Mutating a Minibinder Against an Alteromonas Acetyltransferase

The target was a ribosomal-protein-alanine acetyltransferase from an unclassified Alteromonas.

Target sequence: MPAAPFPILTSERLILNELKKTDRKQIFEIFSDPDVTAHYDVERFKEIKEAVQLIKYFSSRFETRTGIRWAIRKKGEPKLIGSCGFNSWNEFDASVILGYDLAPKHWGKGFVSEAVKCILDYVFSAKFPIKINRVESLILPSNLPSISVTLRAGFEFEGVMREKCFCNGAFHDMNLYSLIRKDYEAA

Starting binder sequence: MDLLKYYTYAMLLVAYRQDREEFNEAWSEYKRTGSQEAYNEAMEDAAEMEEVKKAIPEALKEMLAQ

Co-folded model of the target and the binder:
Amino acid sequence: MPAAPFPILTSERLILNELKKTDRKQIFEIFSDPDVTAHYDVERFKEIKEAVQLIKYFSSRFETRTGIRWAIRKKGEPKLIGSCGFNSWNEFDASVILGYDLAPKHWGKGFVSEAVKCILDYVFSAKFPIKINRVESLILPSNLPSISVTLRAGFEFEGVMREKCFCNGAFHDMNLYSLIRKDYEAA
Amino acid sequence: MDLLKYYTYAMLLVAYRQDREEFNEAWSEYKRTGSQEAYNEAMEDAAEMEEVKKAIPEALKEMLAQ
């Protein structure tokens, strides 16, 4: 029963590697924070076992070739500061959806932009298990920091998906951004 | 039912195998050492295996209806 090894990526300041059960405390801290979860379609965590379940969920997606999620770690520091990856792999349409999170105390230091560049280089490379043409990002219109990260990464705004997300008891519009291979390669 | 919202049939099969592997590891540690922590972990893994197992038939039905 051979599993493909989890790809480890490095950037100037970061190591991106597999989420582990020992990351549950840092994952819980991120996903139980109301300032963080205001931007996600996941309910705020109340128990640490929900963090363990999330880690197992991402592992299951990787094994079934439907997603990948990296722990974001600063070089020399084993504790996770956030996570990032690609969800909803659609092999027929050659597309994936970008997602990421970061602990609030690490905001404003360019870590998300650095991690996103690193995983975009990987997803468009020959090393990624499927050939990808399109990376999508869905972002709440009020989430200006995430919009800025996405635009700096070379994504193009495509429009508003009206009431796309039912989150926190209400329907929300989502901005759709995309980066296609032609644009990535021309950059 | 959070499992059916987020997991496909294939993902549930993987989750079940992963839980079984974790259970086997924790149970072996318990048998070797008598560790209460290892026992509790094994019991948590077994409980999750039952939850996953219950979701598998409905997930298969949903897959076949596509």

All structures and changes in binding described here were predicted by computer, and none was measured experimentally.

The first variant combined Y7I, M11Y and R17Y, and it scored below the starting design. Neither sequence could be placed on the target with confidence, so no contacts explained the difference. The start remained the parent sequence, the best design so far and the basis for the next mutations.

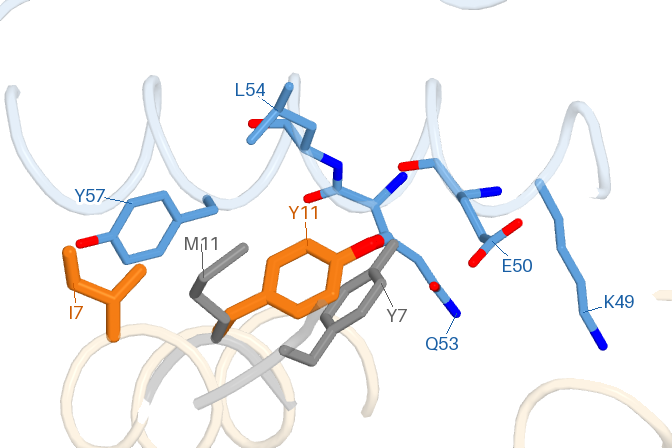
M11Y and Y7I near target Glu50, Gln53 and Tyr57, with the old binder laid onto the new pose; in close-ups, old side chains are gray, new ones orange and target residues blue. Each close-up shows one of several predicted models, with close polar atoms joined by dashes; a bond that most other predictions lack is treated as absent in the text.

With M11E, E44M and K61R, predicted binding improved, and this variant became the parent sequence. A well-defined complex now emerged. Glu11, in the binder's first helix, lay against target Ser60 and Arg61, forming a salt bridge with that arginine and a hydrogen bond to target Thr66. Methionine could have made neither link. In the second helix, Met44 rested on target Lys21 and Arg24, while the binder's own Arg61 made no lasting contact. Glu11 was a plausible source of the gain, although it was not tested alone.

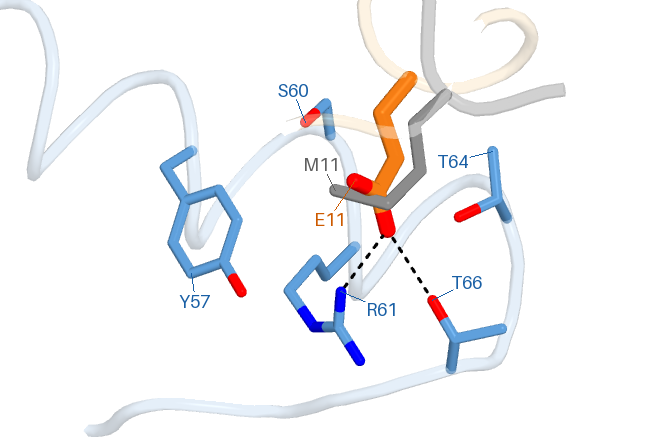
M11E beside target Ser60, Arg61, Thr64 and Thr66.

L3I and Y7F, both in the binder's N-terminal loop, came out ahead in the prediction and were kept. Ile3 covered the same target residues as leucine had: Phe45, Glu50, Gln53 and Leu54. Phe7 stayed against target Lys56 and Tyr57 but gave up tyrosine's hydrogen bonding to the target backbone. A hydroxyl was thus dispensable there, though the contacts did not reveal why the pair helped.

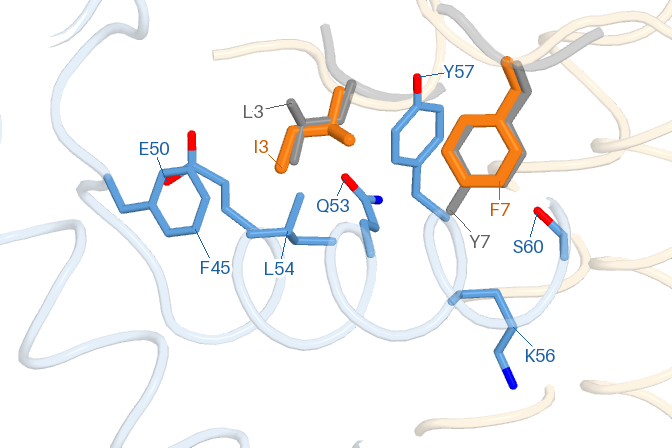
L3I and Y7F among target Phe45, Glu50, Gln53, Lys56 and Tyr57.

Y6R, E11S and D19S together scored far below the parent sequence. Arg6 made fuller contact with target Tyr57, but the short Ser11 only grazed the target, losing the links to Arg61 and Thr66. Ser19 likewise lost the salt bridge to target Lys56. Removing two acids from this basic surface probably contributed to the decline.

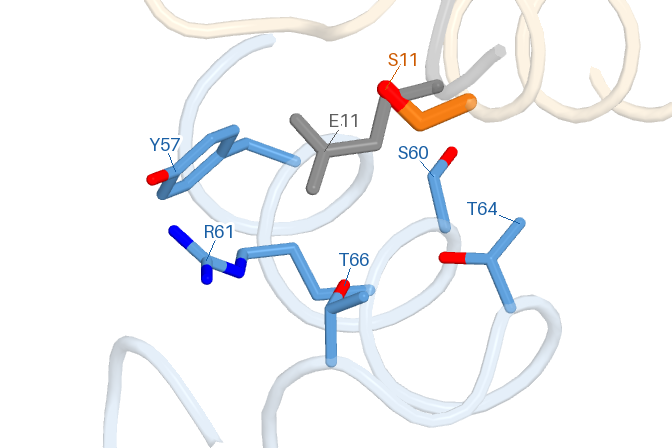
E11S near target Ser60, Arg61, Thr64 and Thr66.

The variant carrying Y6M and Y16Q scored above the parent sequence and replaced it. Tyr6 had scarcely reached target Tyr57, whereas the flexible, nonpolar Met6 settled against its ring. Neither residue at binder position 16 engaged the target consistently, making Met6 the likelier contributor.

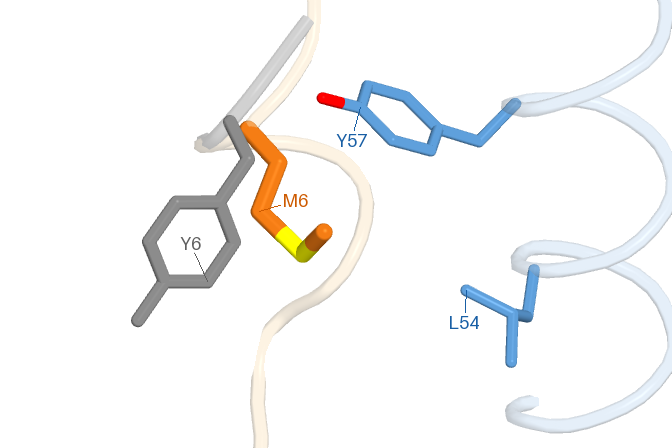
Y6M beside target Leu54 and Tyr57.

E22D, E51A and K53R left predicted binding essentially unchanged and were not retained. Asp22 preserved the salt bridges to target Lys21 and Lys56 despite its shorter reach. Ala51 lost a salt bridge to target Lys49 and a hydrogen bond to target Gln53, but binder Glu48 gained packing on that glutamine, perhaps compensating. Binder position 53 stayed clear of the interface.

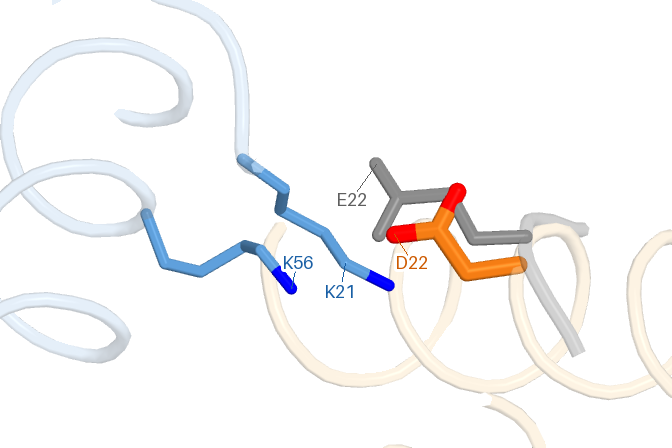
E22D with target Lys21 and Lys56.

Predicted binding was greatly reduced by M6R, F7L and E11N. Arg6 only brushed target Tyr57, and Leu7 exchanged contact with target Lys56 for Arg61. The neutral Asn11 hydrogen-bonded to target Thr64 in place of glutamate's links to Arg61 and Thr66. As with serine, a polar group without the charge seemed a poor substitute, although the loop mutations may have shared the blame.

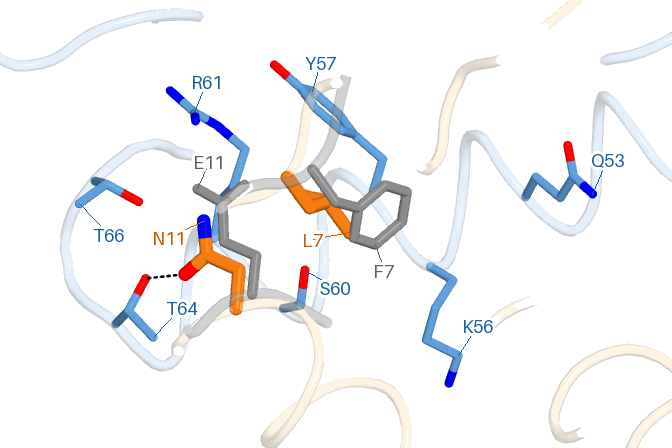
E11N and F7L near target Lys56, Tyr57, Arg61, Thr64 and Thr66.

M1A, V14I and E51K also came out far behind in the prediction. Ala1 kept the backbone hydrogen bond to target Glu50 but touched Phe45 instead of Val42. Ile14 retained valine's contacts with target Ser60 and Glu63. Lys51 put a positive charge next to target Lys49, where glutamate had formed a salt bridge. Since alanine had been tolerated at this position, repulsion was a more persuasive explanation than the missing bridge alone.

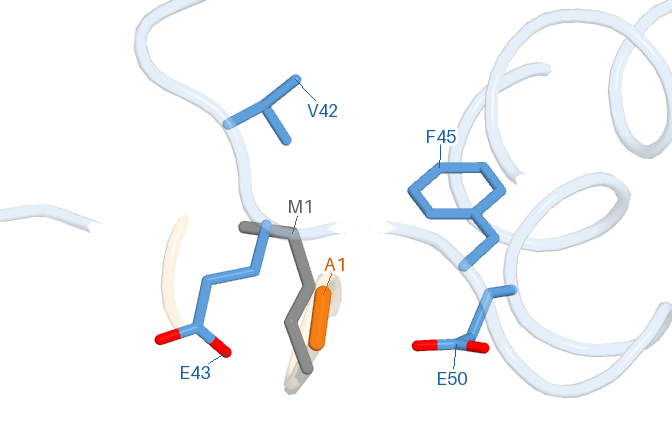
M1A near target Val42, Glu43, Phe45 and Glu50.

The pair I3K and L4Y scored well below the parent sequence. Both residues gained interactions: Lys3 formed a salt bridge with target Glu50 and a backbone hydrogen bond to Gln53, and Tyr4 hydrogen-bonded to target Lys56. However, binder Gln18 and Glu22 lost their hold on Lys56, and binder Met1 left target Val42. The new polar contacts apparently did not repay the disturbance to existing ones.

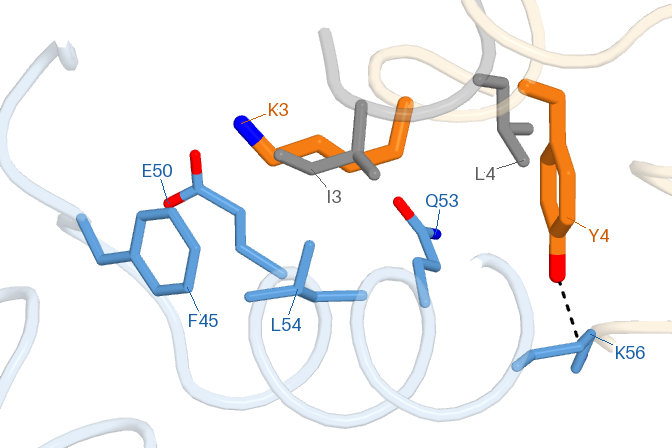
I3K and L4Y beside target Phe45, Glu50, Gln53 and Lys56.

With F7Y, R17L and D45P, predicted binding was sharply reduced, and no reliable complex was obtained. The variant gave up the salt bridges from Arg17 to target Glu63 and from Asp45 to target Lys21, and it introduced a proline likely to distort the second helix. Tyr7 had supported a defined complex earlier, so the other two mutations were the stronger suspects.

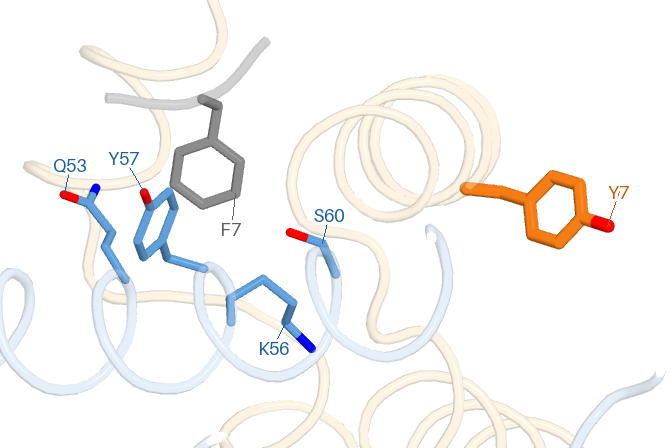
F7Y near target Lys56 and Tyr57, with the variant laid onto the earlier design's pose.

I3M, F7S and E48R fell far behind in the prediction, again with the binder's placement uncertain. Serine lacked the ring that had covered target Lys56 and Tyr57, and methionine changed the shape presented to target Phe45. Arg48 replaced an acid that had hydrogen-bonded to target Gln53, adding positive charge near a lysine-rich helix. Their separate effects could not be distinguished.

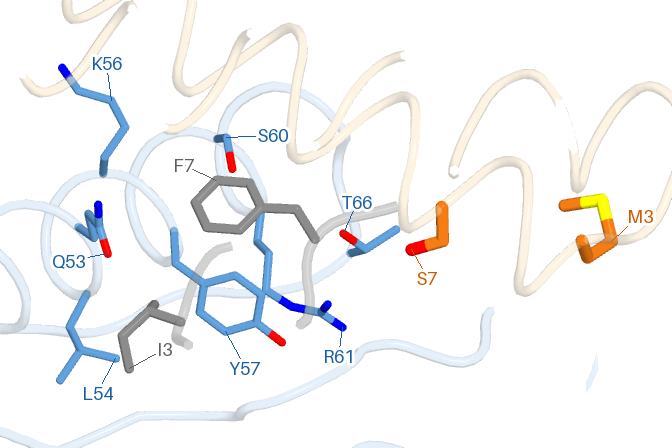
I3M and F7S near target Gln53, Leu54, Lys56 and Tyr57, with the variant laid onto the earlier design's pose.

Combining L4M with R17W gave a variant that scored far lower and had no dependable binding mode. Leu4 had rested on target Gln53, and methionine was a fairly mild replacement. Tryptophan, like leucine before it, could not reproduce the salt bridge from Arg17 to target Glu63, suggesting that this charge mattered.

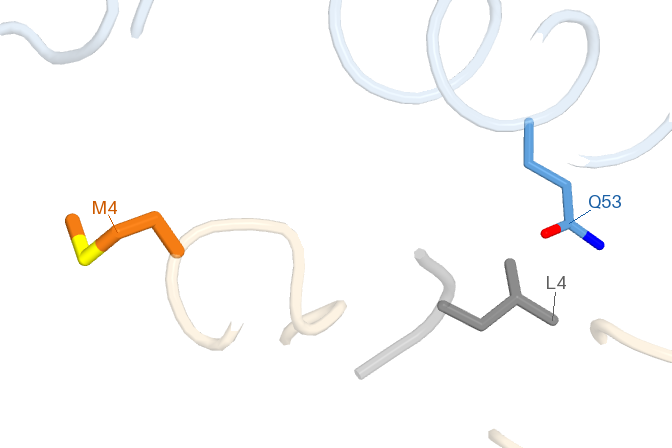
L4M beside target Gln53, with the variant laid onto the earlier design's pose.

E11Y, Q18K and E48Q greatly reduced predicted binding and left the complex unresolved. Tyr11 removed the acid paired with target Arg61. Gln18 had lain against target Lys56 while hydrogen-bonding to Ser59 and Glu63, so lysine there risked repulsion from Lys56. All three mutations made the binder less negative along a largely basic surface.

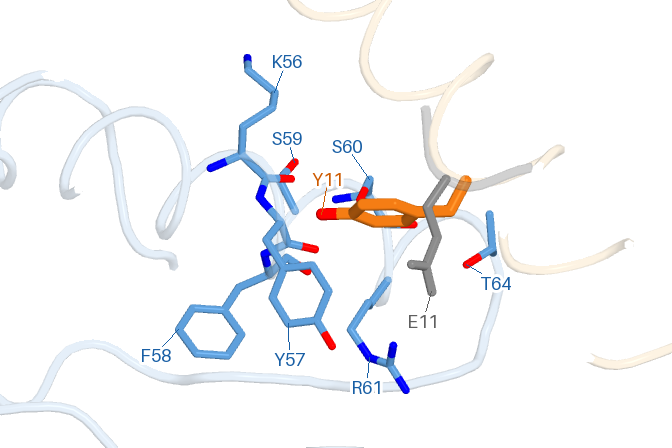
E11Y near target Tyr57, Ser60, Arg61 and Thr64, with the variant laid onto the earlier design's pose.

The variant with I3L, Q18E, D19S and K53M came out far behind as well, without a trustworthy structure. Leu3 had been accommodated before, and binder Lys53 had no stable target contact. Ser19 removed a salt bridge to target Lys56, while Glu18 swapped a hydrogen-bond donor for a negative charge beside target Glu63. A neutral amide may suit position 18 because it sits between opposite charges.

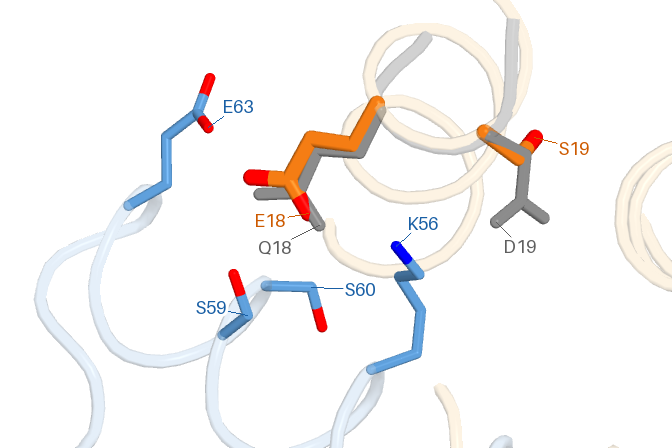
Q18E and D19S near target Lys56, Ser59 and Glu63, with the variant laid onto the earlier design's pose.

L4N, E11V, E22V and E48D scored far below the parent sequence, and the model could not settle on a complex. The two valines eliminated acids that had paired with target Arg61, Lys21 and Lys56, a likely cause of the loss. Asn4 and Asp48 also altered both of these binder positions' contacts with target Gln53.

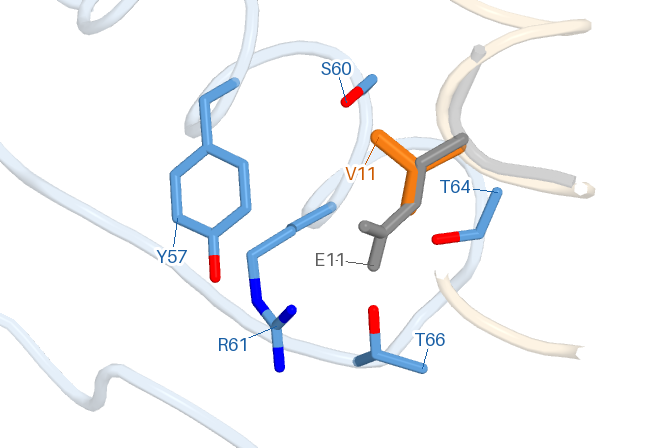
E11V near target Ser60, Arg61 and Thr66, with the variant laid onto the earlier design's pose.

For F7L with E51N, predicted binding was strongly reduced. Leu7 still touched target Tyr57 but no longer Lys56, and binder Glu11 shifted from target Ser60 to Thr64. Asn51 lost the salt bridge to target Lys49 and hardly reached Gln53. Ala51 had shed the same interactions without an overall penalty, which pointed toward the missing aromatic ring at position 7.

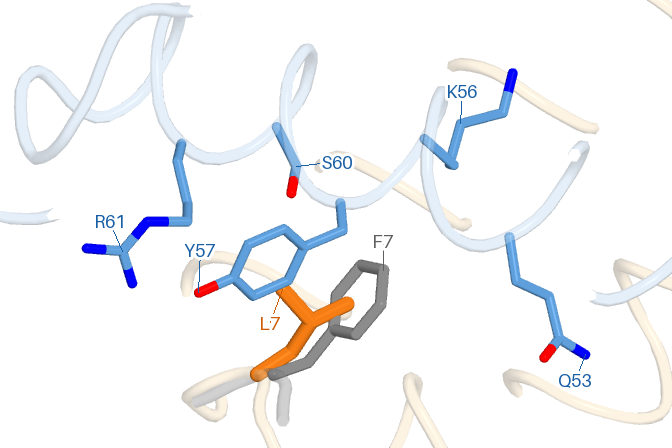
F7L among target Gln53, Lys56, Tyr57 and Arg61.

D19T, E22D, E48L and V52I came out ahead in the prediction and were kept. Leu48 traded a hydrogen bond to target Gln53 for packing on target Lys56, whose long hydrocarbon stem offers a nonpolar surface. Thr19 lost its salt bridge to Lys56, while Asp22 kept that partner but released target Lys21. Ile52 made no persistent target contact. Binder Glu11 and Val14 gained contact with target Thr64, and binder Gln18 with Ser59. Better packing may have outweighed the lost bridges, and the Asp19 bridge was evidently not essential.

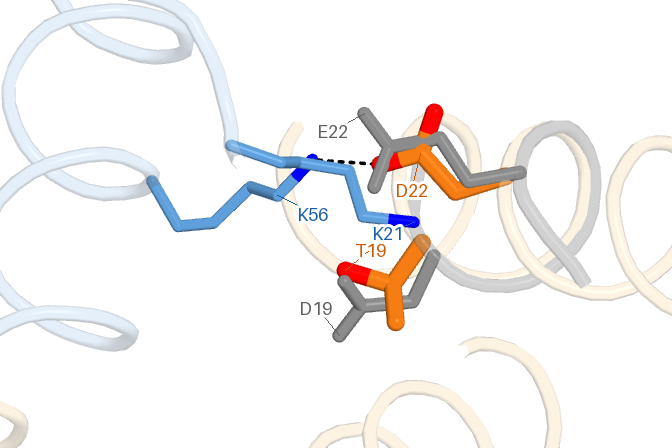
E22D and D19T with target Lys21 and Lys56.

This variant was the best overall, scoring far above the start with a confidently predicted interface. It carried L3I, Y6M, Y7F, M11E, Y16Q, D19T, E22D, E44M, E48L, V52I and K61R.

Final binder sequence: MDILKMFTYAELLVAQRQTREDFNEAWSEYKRTGSQEAYNEAMMDAALMEEIKKAIPEALREMLAQ

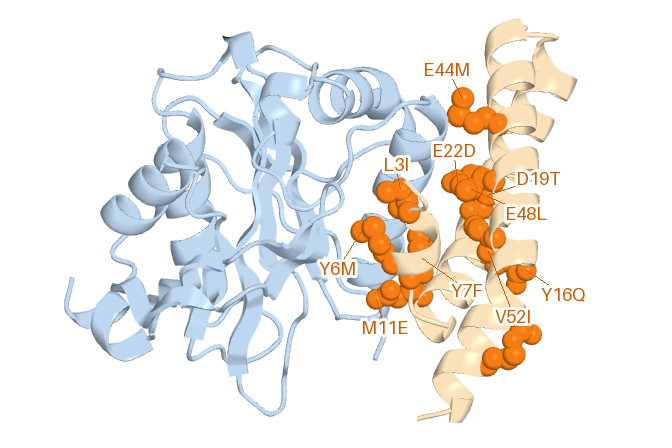
The whole final complex, with the target pale blue, the binder pale orange and side chains that differ from the start as orange spheres.

The predictions favored a nonpolar N-terminal loop on the binder: Met1 against target Val42 and Glu43, Ile3 against Phase 45's ring (target Phe45), Leu4 against Gln53, and Met6 and the aromatic Phe7 against Tyr57. In the first helix they favored Glu11 facing target Arg61 and Thr66, Val14 against Ser60 and Thr64, Arg17 opposite Glu63, a neutral Gln18 bonding to Ser59 and Glu63, and an acid at position 22 for Lys56. In the second helix, Met44 and Leu48 supplied packing on target Arg24, Val52 and Lys56, while Glu41, Asp45 and Glu51 paired with target Lys21, Arg24 and Lys49.

The predictions disfavored variants that replaced Glu11 or Arg17, removed the ring at position 7, or charged position 18. Positive residues at binder positions 3, 6, 48 and 51, and proline in the second helix, also accompanied large losses. Because every variant carried several mutations, these preferences remained inferences from combinations.